The target is a Rad60/SUMO-like domain-containing protein from Poaceae.

Target sequence: MITLKVLDNEGRRAVHTMRTSDKLQALMDAYYAKASDVTYGTGTFMFDGSVRLRGCKTPADLDLNDGDEIEFYETQVGGGRGCA

Starting antibody Fv, with VH and VL each numbered sequentially: VH: EVQLQESGPSLVKPSQTLSLTCSVTGDSITKFDWSWIRKFPGNKLEYMGYIYNDGDIYYHPSLKSRISITRDTSKNQYYLQLNSVTTEDTATYYCASNDLPVWGAGTTVTVSS VL: DIVLTQSPATLSVTPGDSVSLSCRASQSIREVLHWYQQKSHESPRLLIKYASRLESGIPSRFSGSGSGTDFTLSINSVETEDFGMYFCQQNLEEPGTFGGGTKLEIK

Folding the sequences together gives this model.
């Protein structure tokens, strides 16, 4: 089990504990449920400024560790969402 | 700040391969998703395909048989190849970030004999 | 593919007029619709993201509204620099698609 922290540009912080084998979609869904002013599916979750989280990946897939901070912001707007 | 610039030929003959380069400065191309977009005469815009931050690629179904998108992370560049072009491929070609509000300036490619 | 239909194709106005541009999606795209301006010989410039969120650096006379299938870009008191092409774009589903554009021109 690891705990990840999601932070947005409003200073909002959401904490999510999950197995490293669980899909990151669970973290994303939990964030959207807490951020009632944010439209579901509209954001980007980024680790360390360079590692983009996709819902179909796991913390193990991306080498995420306990206490890691995930940045949330609204995605600019081009292209697709991945994980088809 | 991230900037993109397209380069390549402005004239290509029918049946040849169109090759374009997008040079990215200001950040690593492995951080974001990137696209090739074209604007036809008459102002129709079309996504041609994307290269995702991890190197995965999406091609528009109508182009899938003749398009290739690749990258070179050491040069911080990504590329478009479009095979077997016809006059219908005449357009302004843009590279763009899918995550940041930045586009290249665009390069006009004419396909003509 | 999700089709975005923009209307009108051309909108002729005098500076100072307020205008609305329409974008209609062939199926629900929720709020995942973005608006771009493109002037002659320039690349597209993002104005509005996610239907209603003004991009940083864009004048407040621009605003967006709508959800589902019907979307509107509004310009309150058009200025001379606003003339050009306006495109809507969705990226909820692959492939991302653009509307056919609306030309805003001086009357």
């Amino acid at each position: 089990m690891i705990t990840l922290k999601v932070l947005d540009n409003e200073g909002r912080r959401a904490v999510h504990t999950m197995r490293t084998s669980d899909k990151l979609q669970a973290l994303m869904d939990a964030y959207y449920a807490k951020a009632s002013d944010v439209t579901y599916g509209t954001g980007t979750f980024m680790f360390d400024g360079s590692v983009r989280l996709r819902g179909c990946k796991t913390p193990a897939d991306l080498d995420l560790n306990d206490g890691d901070e995930i940045e949330f912001y609204e995605t600019q707007v081009g292209g697709g969402r991945g994980c088809a | 700040e991230v900037q993109l610039q397209e380069s390549g030929p402005s004239l290509v003959k029918p049946s040849q391969t169109l090759s374009l380069t997008c040079s990215v400065t200001g950040d690593s191309i492995t951080k974001f998703d990137w696209s090739w977009i074209r604007k036809f005469p008459g102002n129709k815009l079309e996504y041609m395909g994307y290269i995702y931050n991890d190197g995965d690629i999406y091609y528009h179904p109508s182009l899938k048989s003749r398009i290739s998108i690749t990258r070179d992370t050491s040069k911080n560049q990504y590329y478009l190849q479009l095979n077997s072009v016809t006059t219908e491929d005449t357009a302004t070609y843009y590279c763009a970030s899918n995550d940041l509000p930045v586009w290249g300036a665009g390069t006009t490619v004419t396909v003509s004999s | 593919d999700i089709v975005l239909t923009q209307s009108p194709a051309t909108l002729s106005v005098t500076p100072g007029d307020s205008v609305s541009l329409s974008c209609r999606a062939s199926q629900s795209i929720r709020e995942v619709l973005h608006w771009y301006q493109q002037k002659s010989h320039e690349s597209p410039r993002l104005l509005i993201k996610y239907a209603s969120r003004l991009e940083s650096g864009i004048p407040s006379r621009f605003s967006g509204s709508g959800s589902g299938t019907d979307f509107t870009l509004s310009i309150n008191s058009v200025e001379t620099e606003d003339f050009g092409m306006y495109f809507c774009q969705q990226n909820l589903e692959e492939p991302g698609t653009f509307g056919g554009g609306t030309k805003l021109e001086i009357k």

All structures and binding effects here are computed estimates, and none has been tested by experiment.

## Candidate 1: VH 53

True or false: compared with the starting design, VH N53->W changes binding very little? False; predicted binding deteriorates. In CDR-H2, N53 rests against R52 on a target strand. With tryptophan the complex cannot be modeled reliably, perhaps because the large ring crowds this polar spot. The starting design remains the parent, the best design so far.

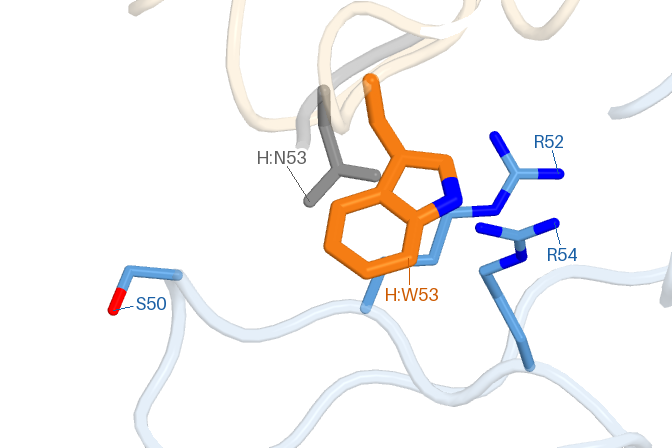
VH N53->W beside target S50, R52 and R54, with the old side chain gray, the new one orange and target residues blue. Dashes in these pictures mark polar contacts in a single prediction; only those that persist from model to model count as bonds in the text.

## Candidate 2: VH 50 and 52, VL 30

Would a variant with VH Y50->R, VH Y52->Q and VL R30->N outcompete the parent? No, it is predicted to lose. The two CDR-H2 tyrosines lie against target G79, G80 and G82, while VL R30 hydrogen-bonds to the backbone of target Y40. No dependable pose emerges. Flat rings may suit a glycine-rich stretch, but no single substitution can be blamed.

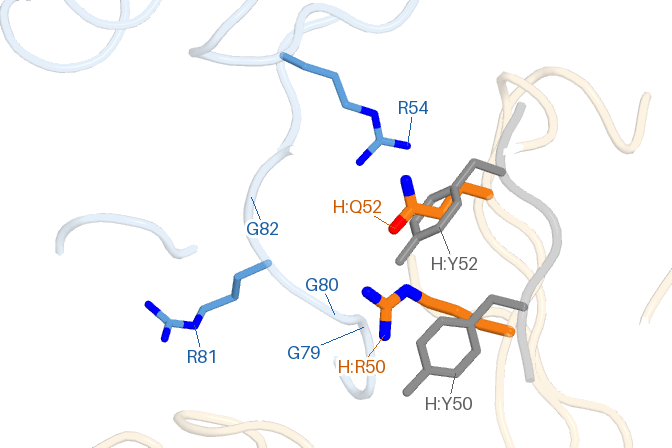
VH Y50->R and Y52->Q with target R54 and G79 through G82.

## Candidate 3: VH 32 and 99, VL 53

How do VH F32->L, VH D99->Q and VL R53->K alter the interaction? The modeled interaction is enhanced, and this candidate becomes the parent.

The pose shifts. VH 32, in CDR-H1, moves from target M46 to Y73. VH 99, in CDR-H3, gives up its salt bridge to target R52, but as glutamine it hydrogen-bonds to T44, touches Y73 and keeps a backbone bond to Q76. In CDR-L2, VL R53 pairs only with target E74, whereas lysine also reaches E10 and D37, despite the like charge of R12 nearby. Elsewhere, VH N53 gains a hydrogen bond to target R52, and VH D33 loses its salt bridge to target R54. The credit belongs to the set as a whole.

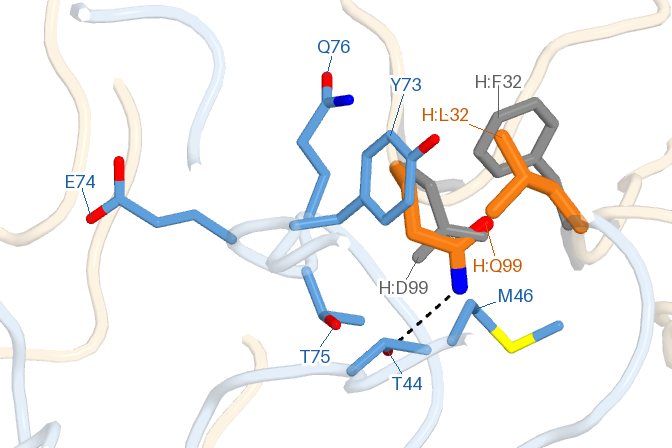
VH D99->Q and F32->L with target T44, M46 and Y73 through Q76, the old binder laid onto the new pose.

## Candidate 4: VH 32

Would you expect VH L32->G to help the binder engage the target? No, it is predicted to hinder engagement. Leucine lies against target Y73, whereas glycine makes no lasting contact. The pose shifts, and neighboring VH K31 leaves target G49. A hydrophobic side chain here probably helps seat the loop, and the parent keeps it.

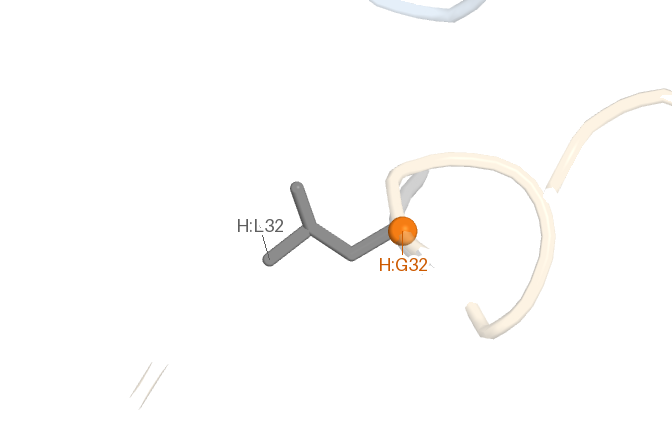
VH L32->G, the old binder laid onto the new pose, with no target residue close enough to draw.

## Candidate 5: VH 33

What happens to binding when the binder carries VH D33->L? Predicted binding deteriorates sharply. This CDR-H1 aspartate forms a salt bridge with target R52. Leucine cannot balance that positive charge, which may be why the variant has no trustworthy placement. Aspartate stays.

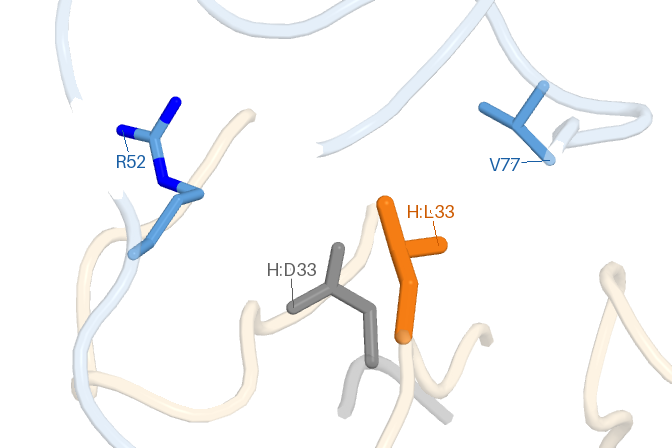
VH D33->L with target R52 and V77.

## Candidate 6: VH 56 and 100, VL 49

How would you characterize the impact of VH D56->Q, VH L100->E and VL K49->N on the bound state? The modeled state is strongly destabilized. In the parent, VH D56 pairs with target R81, and framework VL K49 with target E10 and E74. VH L100 touches target Y73 and bonds to Q76 through its backbone. The substitutions neutralize both charged partners and put an acid at a hydrophobic contact. Any of these could explain the uncertain pose, and none is kept.

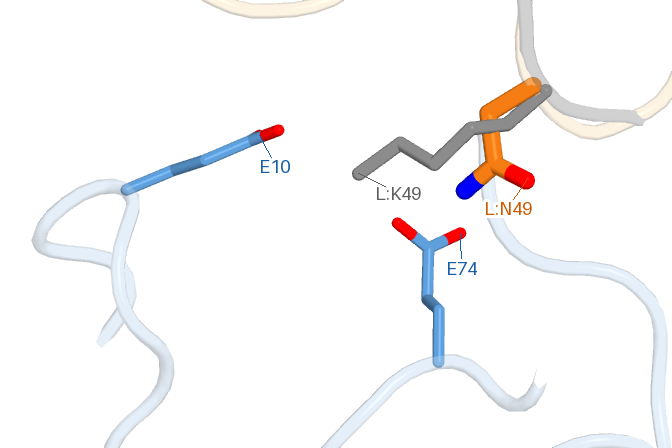
VL K49->N with target E10 and E74, the variant laid onto the parent's pose.

## Candidate 7: VH 53 and 100, VL 89

True or false: together, VH N53->L, VH L100->I and VL Q89->H change binding very little? False; computed binding deteriorates, and the parent stands. VH N53 hydrogen-bonds to target R52 and the S50 backbone, which a leucine side chain cannot do. Isoleucine alters the shape facing target Y73, and histidine replaces a CDR-L3 glutamine bonded to the target Q76 backbone. No convincing pose results. As with tryptophan, VH 53 may miss its small amide, though this candidate does not isolate that effect.

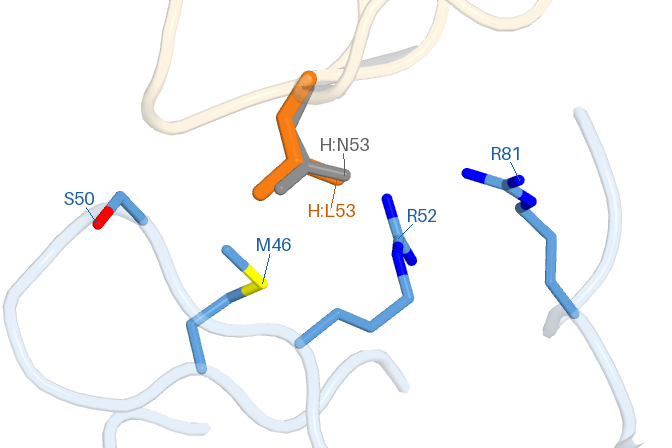
VH N53->L with target M46, S50, R52 and R81, the variant laid onto the parent's pose.

## Candidate 8: VH 54

Would the VH D54->G variant outcompete the parent? No, it is predicted to lose by a wide margin. D54, in CDR-H2, forms salt bridges with target R54 and R81. Glycine removes the charge and may loosen the loop, and the model finds no secure fit.

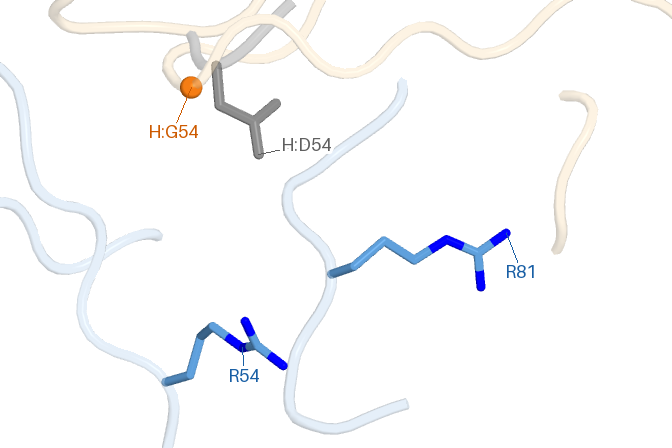
VH D54->G with target R54 and R81.

## Candidate 9: VH 54

How does VH D54->Y alter the interaction? The predicted interaction is diminished, though less than with glycine. Tyrosine offers a ring and a hydroxyl to the same arginines, yet its pose is also uncertain. Since both a tiny and a large neutral residue fall short, the negative charge probably matters. The parent retains D54.

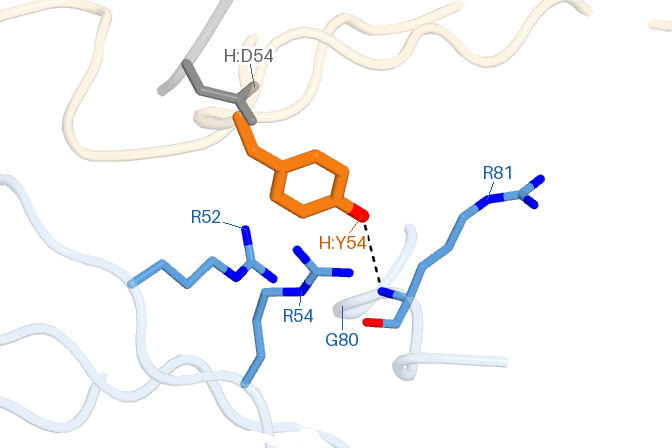
VH D54->Y with target R52, R54, G80 and R81.

## Candidate 10: VH 50 and 52, VL 91

Would you expect VH Y50->W, VH Y52->D and VL N91->R to help engagement? No, the prediction is that they hinder it greatly. VH Y50 lies against target V77 and G78, and VH Y52 against R81. VL N91, in CDR-L3, touches target Q76 and V77 and hydrogen-bonds to the G78 backbone. Tryptophan and arginine may be too large for this space, but without a reliable pose the cause stays open. All three are dropped.

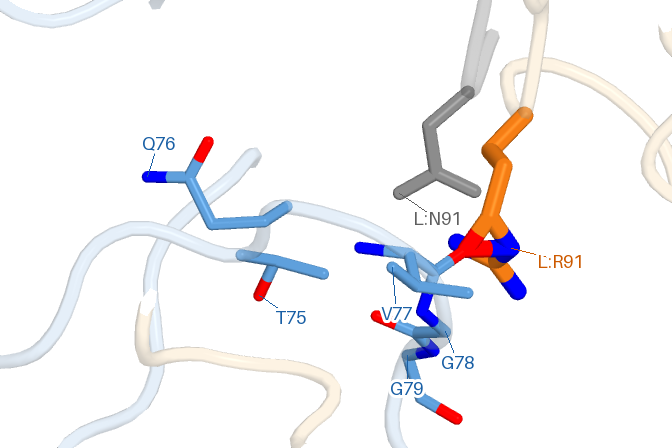
VL N91->R with target T75 through G79.

## Candidate 11: VL 92

What happens to binding when the binder carries VL L92->H? Predicted binding improves greatly, making this the new parent. Neither leucine nor histidine at this CDR-L3 position holds a steady contact with the target. Elsewhere, VH Q99 gains contact with target T75, VL V32 with T42, and VL R30 bonds to the Y40 backbone, while VL E31 loses its bond to T39. The effect may be indirect, and the contacts do not explain its size.

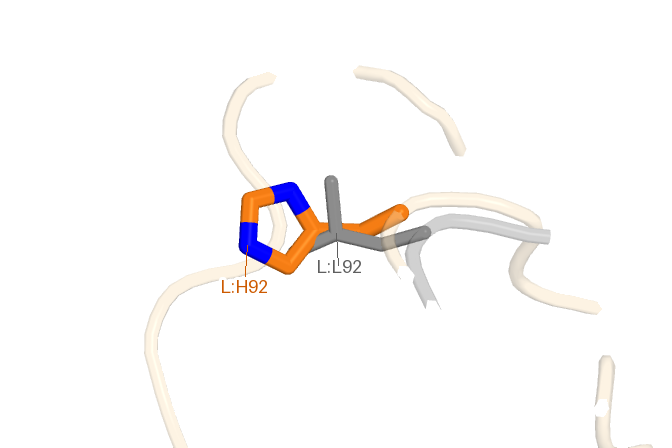
VL L92->H, with no target residue close enough to draw.

## Candidate 12: VL 53

How would you characterize the impact of VL K53->T on the bound state? The modeled state is strongly destabilized. Lysine pairs with target E10, D37 and E74, whereas short, neutral threonine keeps no regular contact. The pose shifts, and VH L32 leaves target Y73. This acidic patch seems to need a long, positive side chain, so K53 stays.

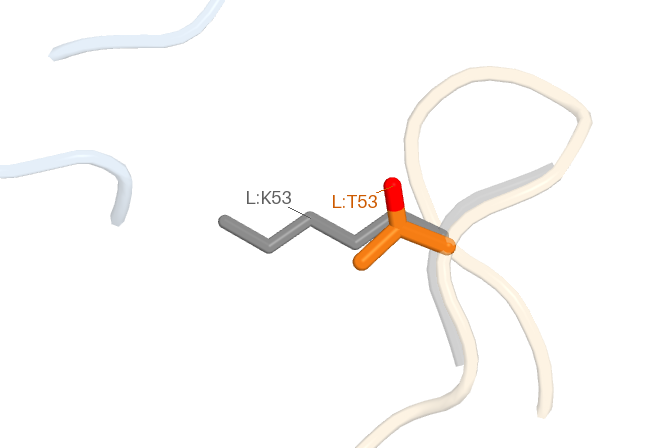
VL K53->T, the old binder laid onto the new pose, with no target residue close enough to draw.

## Candidate 13: VL 34

True or false: compared with the parent, VL H34->Y changes binding very little? False; predicted binding improves, and tyrosine is carried forward. In CDR-L1, histidine rests against target Q76. Tyrosine keeps that contact and adds a hydrogen bond to the T75 backbone, plausibly through the longer reach of its hydroxyl. VL Y50 also trades its contacts with target T42 for a hydrogen bond to E74.

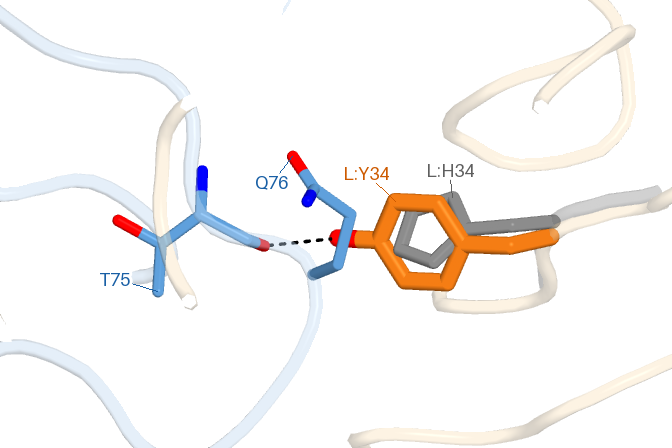
VL H34->Y with target T75 and Q76.

## Candidate 14: VH 98

Would the VH N98->D variant outcompete the parent? No, it is expected to lose heavily. This CDR-H3 asparagine bonds to target Q76 through its backbone, and also touches V77 and hydrogen-bonds to that residue's backbone. Aspartate is similar in shape but is charged and lacks the side-chain hydrogen-bond donor. Either difference could explain why no credible pose appears. Asparagine stays.

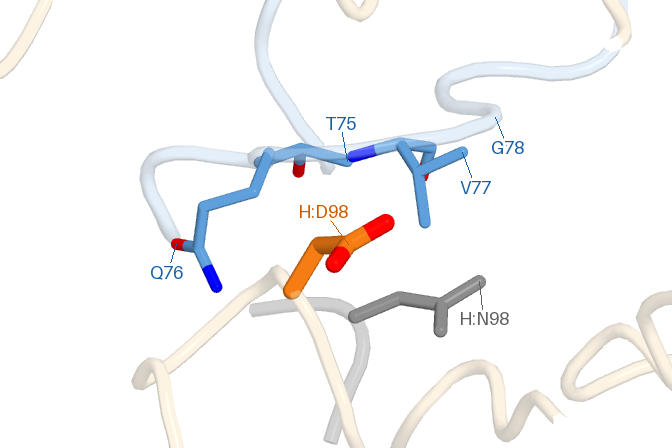
VH N98->D with target T75 through G78, the variant laid onto the parent's pose.

## Candidate 15: VH 35

How does VH S35->H alter the interaction? The computed interaction is greatly diminished. This CDR-H1 serine only grazes target V77, yet with histidine the binder cannot be placed with confidence. The small residue probably leaves room for the valine, and the parent keeps it.

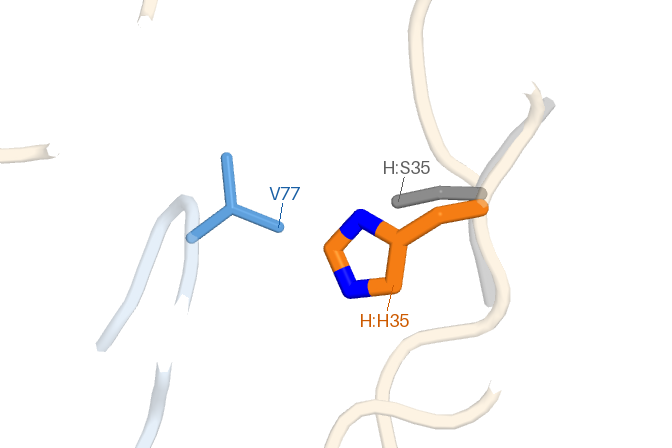
VH S35->H with target V77, the variant laid onto the parent's pose.

## Candidate 16: VH 50

Would you expect VH Y50->F to help engagement? No, it is predicted to hinder it, so tyrosine stays. Both rings lie against target G78, and the direct contact does not explain the loss. The hydroxyl may support the surrounding structure, since without it VH N98 loses a backbone bond to target Q76 and VL Y50 loses its bond to target E74.

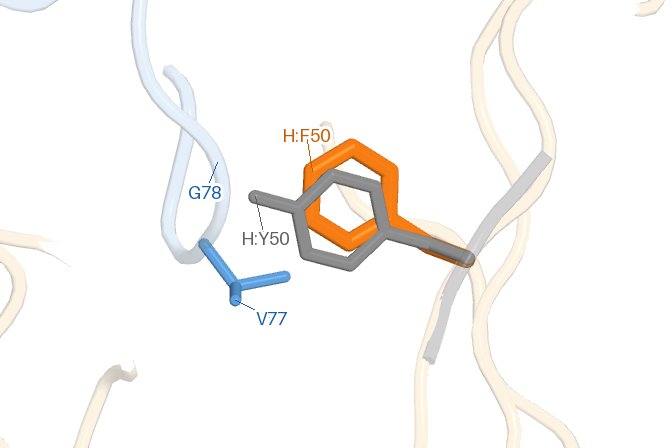
VH Y50->F with target V77 and G78.

## Candidate 17: VH 35 and 99, VL 34

What happens to binding with VH S35->F, VH Q99->E and VL Y34->H? Predicted binding deteriorates sharply, and the set is discarded. Phenylalanine adds bulk beside target V77, glutamate brings charge to the contacts with T44, Y73 and T75, and histidine removes the tyrosine bonded to the T75 backbone. The pose is unresolved. Earlier single substitutions argue against a ring at VH 35 and histidine at VL 34, but the glutamate's share is unknown.

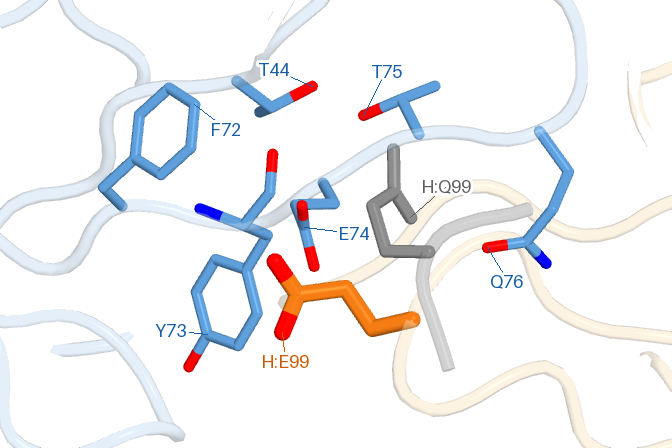
VH Q99->E with target T44 and F72 through Q76, the variant laid onto the parent's pose.

## What the target favors

The best design is candidate 13, carrying VH F32->L and D99->Q with VL H34->Y, R53->K and L92->H. Its interface is modeled with confidence, and its predicted binding is far better than the starting design's.

Final sequence: VH: EVQLQESGPSLVKPSQTLSLTCSVTGDSITKLDWSWIRKFPGNKLEYMGYIYNDGDIYYHPSLKSRISITRDTSKNQYYLQLNSVTTEDTATYYCASNQLPVWGAGTTVTVSS VL: DIVLTQSPATLSVTPGDSVSLSCRASQSIREVLYWYQQKSHESPRLLIKYASKLESGIPSRFSGSGSGTDFTLSINSVETEDFGMYFCQQNHEEPGTFGGGTKLEIK

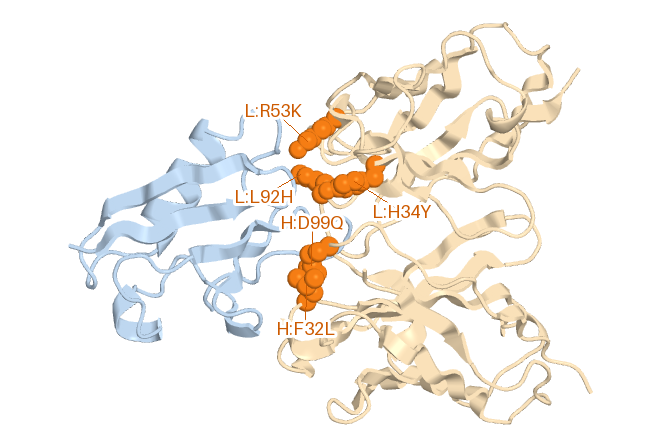
The whole final complex, with the target pale blue, the binder pale orange and side chains that differ from the start as orange spheres.

The predictions favor matching charges in two regions: acids at VH 33, 54 and 56 for target R52 and R81, and lysines at VL 49 and 53 for the patch of target E10, D37 and E74. Single substitutions support VH D33, VH D54 and VL K53 most directly.

Along target T75 through G78, they favor neutral hydrogen-bonding residues: VH N98 with VL Y34, Q89 and N91. VH L32, Q99 and L100 cover target Y73, VH Y50 lies against G78, and VH N53 supplies a small amide beside S50 and R52. Histidine is preferred to leucine at VL 92, for reasons the contacts leave unclear.

The models argue against neutralizing the salt bridges at VH 33, VH 54 and VL 53, adding bulk at VH 35 or 53, placing an acid at VH 98, or stripping away the VH 32 side chain or the VH Y50 hydroxyl.